A nanobody against a Bacillota guanylate kinase

A proline sits in a loop just past the end of a helix on the surface of guanylate kinase from Bacillota, its small nonpolar ring set among mostly polar and charged neighbors. This enzyme, which phosphorylates GMP to GDP, was the target for a 112-residue nanobody. All structures and binding effects here were computed, with a model scoring each interface, and none was measured.

Target sequence: MSKGQLFIVSGPSGSGKDTILKEVLARCPRLEFSISTITRAMRKGEVEGEKYHFITKDKFLRLLEQGEFLEYNEYMGNFYGTPKTPVKKCLESGNDMILEVDVNGAEKVRSQLPDVVSIFIMPPSLEVLKKRLSGRGTETQEAILGRLKTAISEIKRASEFDYIVVNDNLECAVDNLISIIKSERSKRERMYYIIDEVLKDVGSFNW

Starting nanobody: EVQLVESGGGLVQAGGSLRLSCVASGITLGNGQLAWYRQPPGNERDWVATIHQDKLYYADSVKGRFTVSRDNAKNTLYLQMNSLEPEDTATYYCWDRRNKIWGQGTLVTVSS

Predicted complex (target, then binder):
Amino acid sequence: MSKGQLFIVSGPSGSGKDTILKEVLARCPRLEFSISTITRAMRKGEVEGEKYHFITKDKFLRLLEQGEFLEYNEYMGNFYGTPKTPVKKCLESGNDMILEVDVNGAEKVRSQLPDVVSIFIMPPSLEVLKKRLSGRGTETQEAILGRLKTAISEIKRASEFDYIVVNDNLECAVDNLISIIKSERSKRERMYYIIDEVLKDVGSFNW
Amino acid sequence: EVQLVESGGGLVQAGGSLRLSCVASGITLGNGQLAWYRQPPGNERDWVATIHQDKLYYADSVKGRFTVSRDNAKNTLYLQMNSLEPEDTATYYCWDRRNKIWGQGTLVTVSS
Repeated sequence: MSKGQLFIVSGPSGSGKDTILKEVLARCPRLEFSISTITRAMRKGEVEGEKYHFITKDKFLRLLEQGEFLEYNEYMGNFYGTPKTPVKKCLESGNDMILEVDVNGAEKVRSQLPDVVSIFIMPPSLEVLKKRLSGRGTETQEAILGRLKTAISEIKRASEFDYIVVNDNLECAVDNLISIIKSERSKRERMYYIIDEVLKDVGSFNW
Repeated sequence: EVQLVESGGGLVQAGGSLRLSCVASGITLGNGQLAWYRQPPGNERDWVATIHQDKLYYADSVKGRFTVSRDNAKNTLYLQMNSLEPEDTATYYCWDRRNKIWGQGTLVTVSS
């Protein structure tokens, strides 16, 4: 059994990325999700160990010194990082893994790992994106505009990714992402073992 | 034919410097993601440095000692290696992510 594939998935807030990933993880076998390590306070609705492990800044810095992160970032005094060991264990078991990171984290992972596959989740238009960012009505217009500006800067970097998945229809976007994952499982580099397995008895084959 | 060819390796004493070159033919390197990796004897290939557009990334073990750069007019990726240590002994490979191509490697040996 060959090693699993690491997939990195990015996309702006409002792209529907979280919903797509939830559906893909529910439907696609032998696919795991990397739980990021973060130092900010837990927000309402978040659960320890679902998307994030919430730790102290001091513990994060100790783990960083020990070389325990594949990538990390700092934003407004808080650290975010991808633990190396769970990724390594997952891939060595033959399971694929999704790593959800922003475009800067994606670039850091790509810069270190030549075999990673990167996927960008794209909203179908800026108009749809703005509407999705406005949907709860609890944020100021200035906050919504700032999120839109951030999303635009991220969209400008979509060309750095191996694949782009447009989320206009959720089911189509989910199907497209699953198709990418399944196709990567069939690449020659992952399937070399089957050549030897099929040919193991060629010398004794009853013609 | 599309290929990447590294050169500039050799034997150097600890504390010395070398400059590696990776010349591309059959493709244009451009502003794509280009990287140096190294494979120490008997070990796996390790990431060293990456250049993408105007951004530079370095492994912790080489930060401050190595500099990656490119010259698009010469279609060449460079690695300037200063303050070399015996632990830097490896075969060095260049990598072009867009085209998924490795070079053949150039051996660097750092003696104590």

Residues are numbered sequentially along each chain, without an antibody numbering scheme. Every substitution was in the binder, and each variant was built on and compared with the baseline, the best design up to that point. The starting nanobody had no reliably predicted position on the target, so no contacts could be assigned to it.

The first variant, T50R/Y57R/R97N, put two arginines into CDR2 and removed one from CDR3, all at positions without known partners. It scored below the baseline. The model still could not place the binder, and the effects of the three substitutions could not be separated.

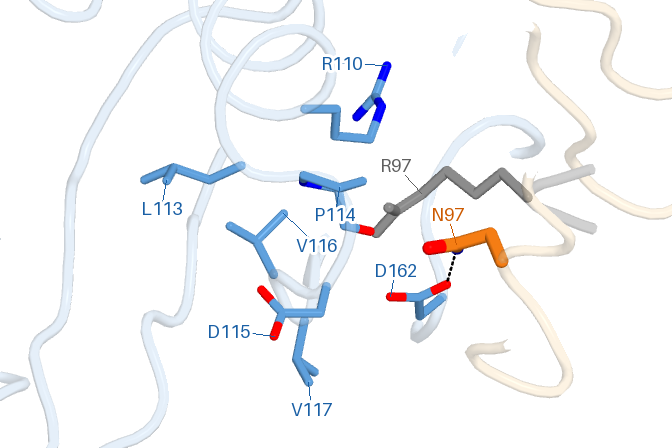
R97N is shown near target Arg110, Pro114 and Asp162, with the old side chain gray, the new one orange and target residues blue. Here and below, any dashes link polar atoms that lie close in one sampled model; some don't hold up in repeat predictions, and the text doesn't count them.

K55H replaced a CDR2 lysine, also without assigned contacts, with a shorter and mostly uncharged histidine. Predicted binding was reduced. The placement remained uncertain, leaving no contacts to explain the decline.

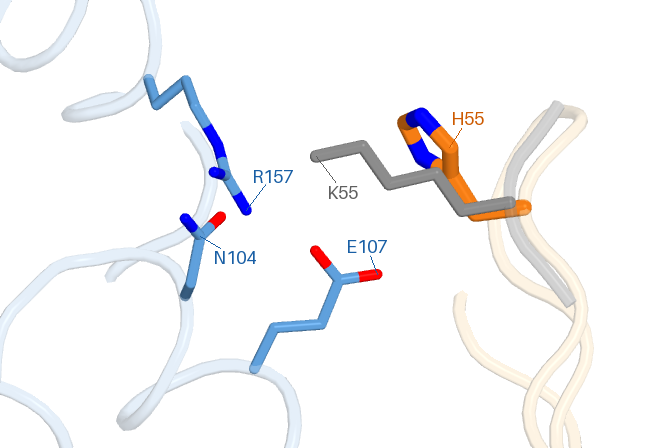
K55H is shown with target Asn104, Glu107 and Arg157.

D54N turned the neighboring aspartate, which had no known partner, into its amide. Predicted binding was essentially unchanged. Removing this negative charge did not by itself give the nanobody a defined place on the target.

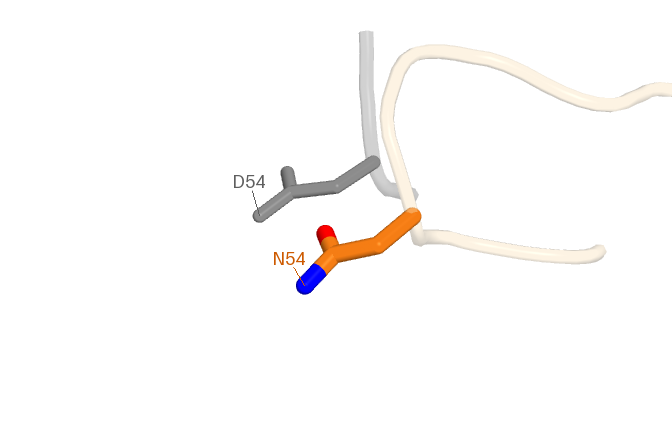
D54N is shown with no target residue close enough to draw.

Y57R was then tested alone, exchanging the aromatic ring of the unplaced CDR2 tyrosine for a flexible, positive side chain. This variant was inferior by the score. Again no dependable complex emerged, and the starting sequence remained the baseline.

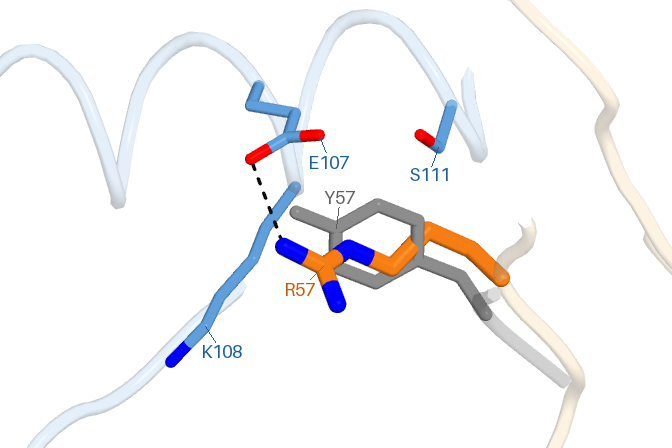
Y57R is shown with target Glu107, Lys108 and Ser111.

Q33L/Y57F made two positions without established contacts less polar, replacing a CDR1 glutamine with leucine and removing the hydroxyl from Tyr57. The variant scored far above the baseline and replaced it. The nanobody now had a defined position along a target helix, with Leu33 against the target's Arg110 and Ser111, and Phe57 against Glu107, Lys108 and Ser111. Charged side chains such as arginine, lysine and glutamate have hydrocarbon stems, and these probably offered the new residues a nonpolar surface. The pair alone could not show how much each contributed.

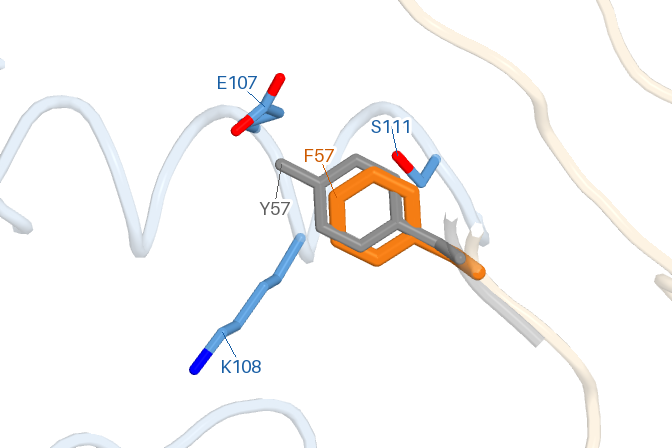
Y57F is shown with target Glu107, Lys108 and Ser111.

F57Y restored the hydroxyl to the ring resting on target Glu107, Lys108 and Ser111, while keeping Leu33. Predicted binding was greatly reduced, and the defined placement vanished. Q33L was therefore insufficient without Phe57. The hydroxyl may have crowded the helix or been buried without a hydrogen-bond partner.

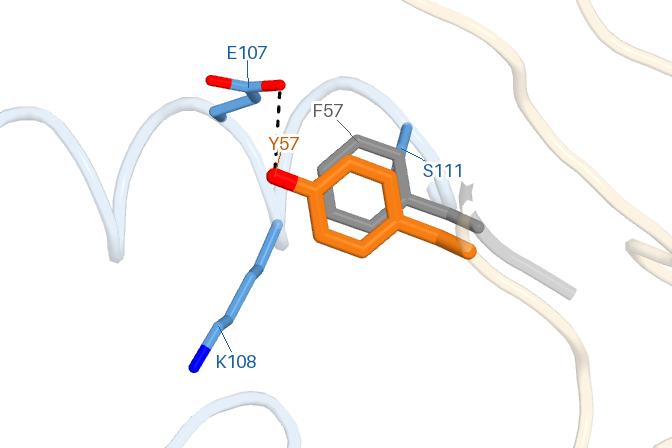
F57Y is shown with target Glu107, Lys108 and Ser111.

R97N was next applied by itself. The binder's Arg97 formed a salt bridge with target Asp162 and hydrogen bonds to the backbone of Pro114 and Val116, but it also lay against Arg110, bringing positive charges together. The variant was superior by the score and became the baseline. Asn97 only grazed Arg110 and kept none of the other interactions. Relief of the repulsion plausibly outweighed those losses, a reminder to judge a salt bridge together with its surroundings.

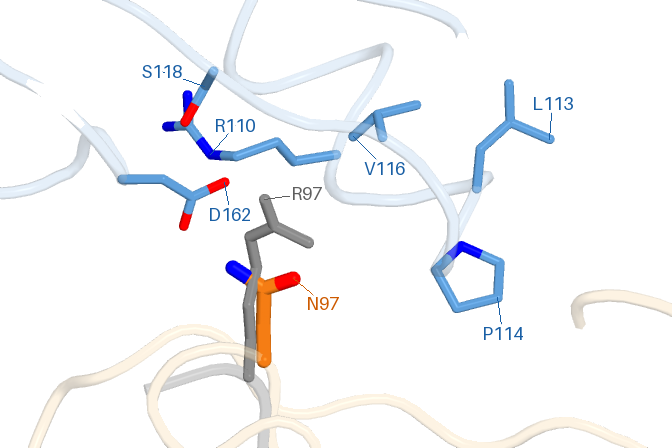
R97N is shown with target Arg110, Pro114, Val116 and Asp162.

L34N/H52T/D54N changed one CDR1 and two CDR2 residues. Leu34 and Asp54 had no persistent target contacts, whereas His52 hydrogen-bonded to target Glu107 and packed against both it and Glu160. Predicted binding was improved, and all three substitutions were carried forward. Thr52 kept the interactions with Glu107 but no longer reached Glu160, Asn54 hydrogen-bonded to both glutamates and packed against Glu107, and Asn34 had no lasting contact. Elsewhere, Leu33 left Ser111, and the binder's Lys55 lost both a salt bridge to Glu107 and an unfavorable approach to Arg157.

An amide can donate hydrogen bonds to carboxylates that would repel an aspartate, which makes Asn54 an attractive explanation. However, D54N had made no clear difference in the starting design, and this variant did not isolate it.

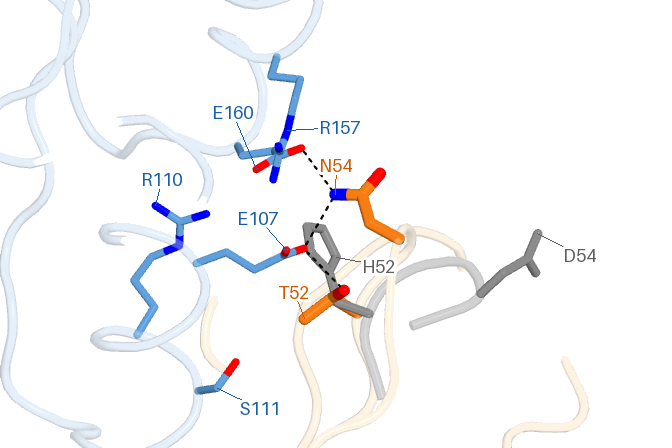
H52T and D54N are shown with target residues including Glu107, Arg157 and Glu160.

N54F put an aromatic ring in place of the amide that bridged target Glu107 and Glu160. The result scored far below the baseline. Phe54 packed against Arg157 instead and contacted neither glutamate. A bulky side chain with no hydrogen-bond donor apparently could not make up for the lost polar contacts.

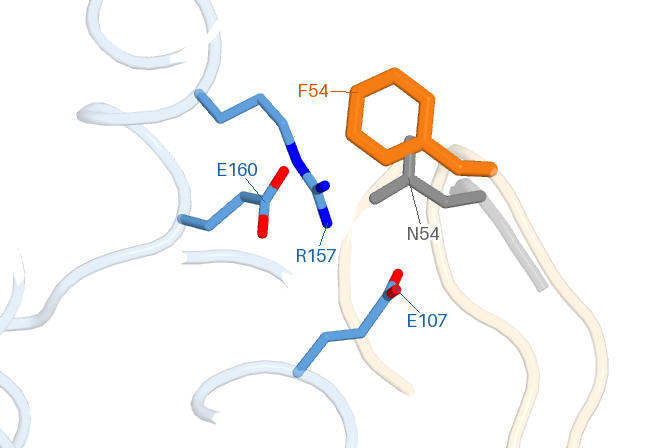
N54F is shown with target Glu107, Arg157 and Glu160.

T50R/Q53L/F57L altered three contacting residues in CDR2. Thr50 packed on target Ser111 and hydrogen-bonded to its backbone, Gln53 hydrogen-bonded to Glu160, and Phe57 covered Glu107, Lys108 and Ser111. By the score this variant was far inferior, and the model could no longer place it reliably. Arginine may have been too long for the threonine's space, Leu53 could not form a side-chain hydrogen bond, and Leu57 lacked a broad, flat ring. Any of these could have contributed.

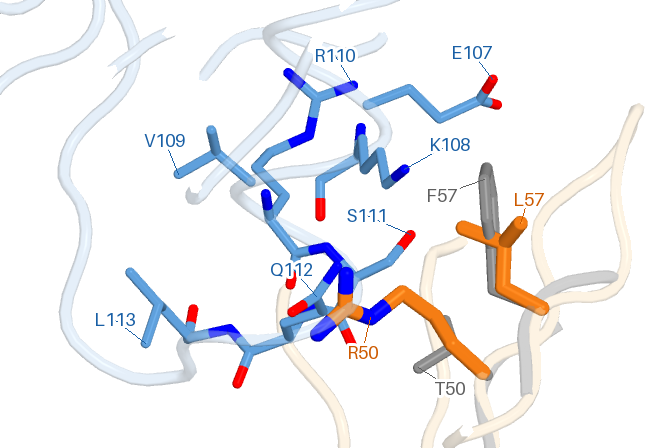
F57L and T50R are shown near target Glu107, Lys108 and Ser111, with the variant laid onto the earlier design's pose.

N54P exchanged the asparagine bonded to target Glu107 and Glu160 for proline, which constrains the backbone. Predicted binding was sharply reduced. Pro54 made no consistent contact, and Thr52 stopped packing on Glu107, while Lys55 moved against that glutamate and regained its salt bridge. Like phenylalanine, proline cannot donate to the glutamates, and it may also have reshaped the loop. The recovered salt bridge evidently did not compensate.

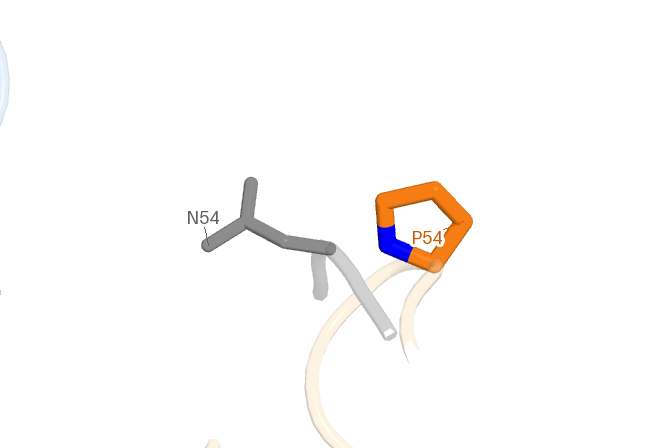
N54P is shown with the old binder laid onto the new pose and no target residue close enough to draw.

L33Y/Q53R/W95I touched all three CDRs. Leu33 rested on target Arg110, Gln53 bonded to Glu160, and Trp95 lay against Pro114, the proline beyond the helix. The variant scored well below the baseline, by a large margin, and had no trustworthy placement. Although Arg53 might in principle have paired with Glu160, it arrived with a larger residue at 33 and a smaller one at 95, so no single cause could be assigned.

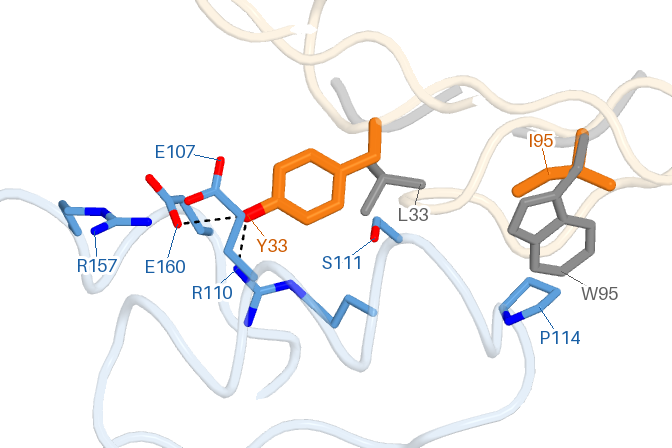
L33Y and W95I are shown with target residues including Arg110, Ser111 and Pro114.

W95A trimmed the CDR3 tryptophan on target Pro114 to a methyl group. Predicted binding was greatly reduced. Ala95 had no stable contact, and the disturbance spread: Asn54 lost its hold on Glu107 and Glu160, Lys55 again paired with Glu107 while approaching Arg157, and Asn97 gained a hydrogen bond to the Arg110 backbone. Aromatic faces pack well against proline rings, and this contact probably helped set the orientation of the whole nanobody.

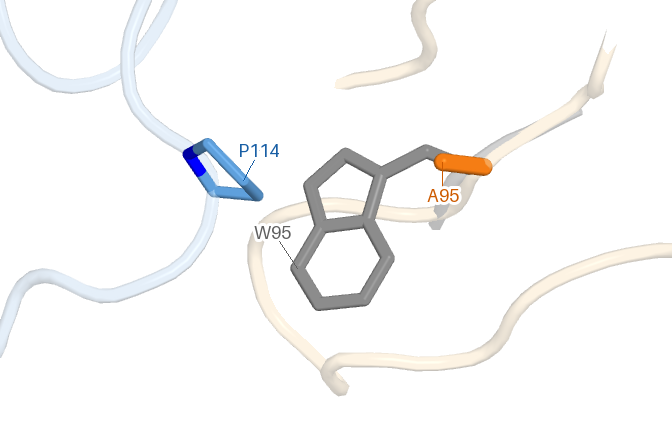
W95A is shown with target Pro114.

L33Y/Q53H placed rings where Leu33 met target Arg110 and Gln53 bonded to Glu160, this time retaining Trp95. It was far inferior by the score, with no credible binding position. Both variants containing Tyr33 had now lost their placement, which was consistent with crowding beside Arg110. Both had also replaced Gln53, however, so the loss of its hydrogen bond was an equally possible cause.

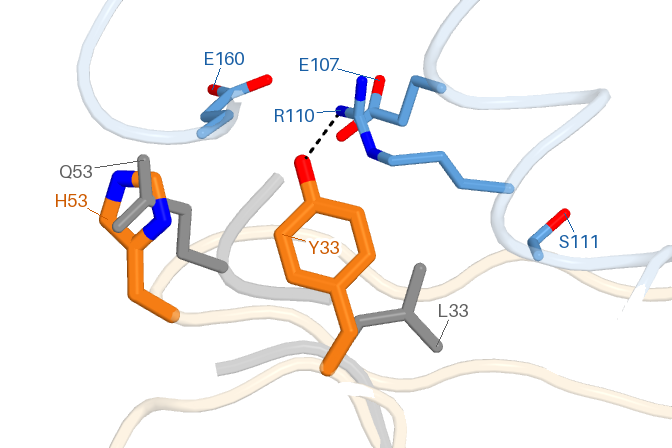
L33Y and Q53H are shown with target Glu107, Arg110, Ser111 and Glu160.

K100S shortened and neutralized the CDR3 lysine that formed a salt bridge with target Asp162. The variant scored far below the baseline, and its position became uncertain. Serine has neither the reach nor the charge of lysine, so the pairing was likely an important anchor. Unlike the earlier Arg97, Lys100 had reached Asp162 with no sign of repulsion from Arg110.

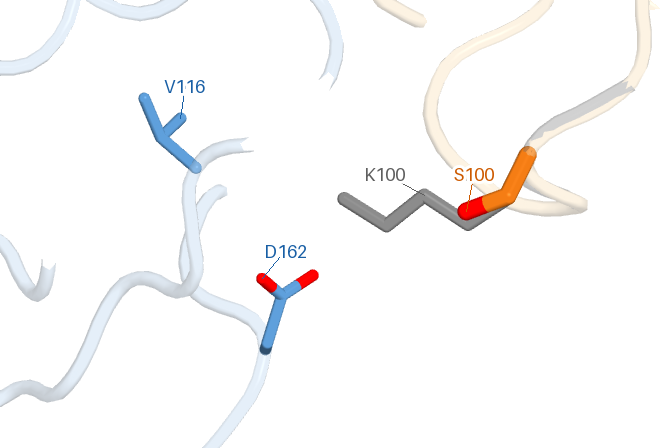
K100S is shown with target Val116 and Asp162, with the variant laid onto the earlier design's pose.

L33A cut back the CDR1 leucine lying against target Arg110. Predicted binding was strongly reduced, and the model no longer settled on a complex. This substitution isolated the contribution of Leu33. Alanine was presumably too short to cover the arginine's stem, and taken with the glutamine and tyrosine designs, the result suggested a preference for a medium-sized nonpolar side chain.

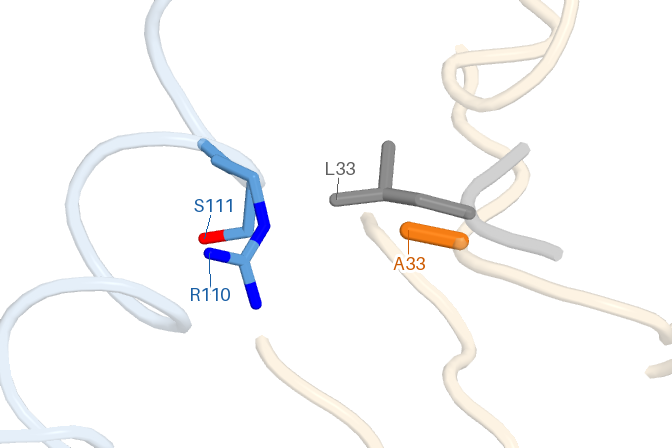
L33A is shown with target Arg110 and Ser111.

The best design overall carried Q33L/L34N/H52T/D54N/Y57F/R97N. It scored far above the starting nanobody, although its predicted interface was only moderately confident.

Final nanobody: EVQLVESGGGLVQAGGSLRLSCVASGITLGNGLNAWYRQPPGNERDWVATITQNKLFYADSVKGRFTVSRDNAKNTLYLQMNSLEPEDTATYYCWDNRNKIWGQGTLVTVSS

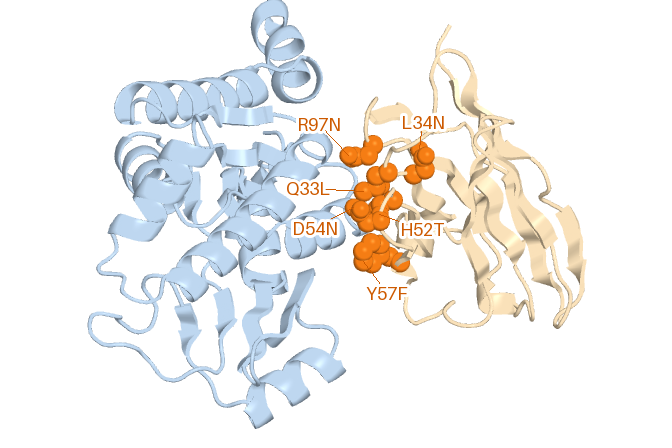
The whole final complex is shown with the target pale blue, the binder pale orange and the side chains that differ from the start as orange spheres.

On this target, the predictions favored nonpolar packing along the helix and loop, with polar anchors alongside. The best-supported packing residues were the binder's Leu33 on target Arg110, Phe57 across Glu107, Lys108 and Ser111, and Trp95 on Pro114. The best-supported polar ones were Asn54, a neutral donor between Glu107 and Glu160, and Lys100, a long positive side chain reaching Asp162. Thr50, Thr52 and Gln53 added hydrogen bonds to the Ser111 backbone, Glu107 and Glu160, respectively, though none was changed alone. The untested framework also took part, with Tyr37 and Trp102 packing on Pro114, and Tyr37 and Trp47 bonding to the backbone of Gln112 and Ser111, respectively.

The predictions disfavored a hydroxyl on the ring at 57, shrinking 33, 95 or 100, and phenylalanine or proline at 54. At 97, beside the target's Arg110, they favored a small neutral amide over another positive charge.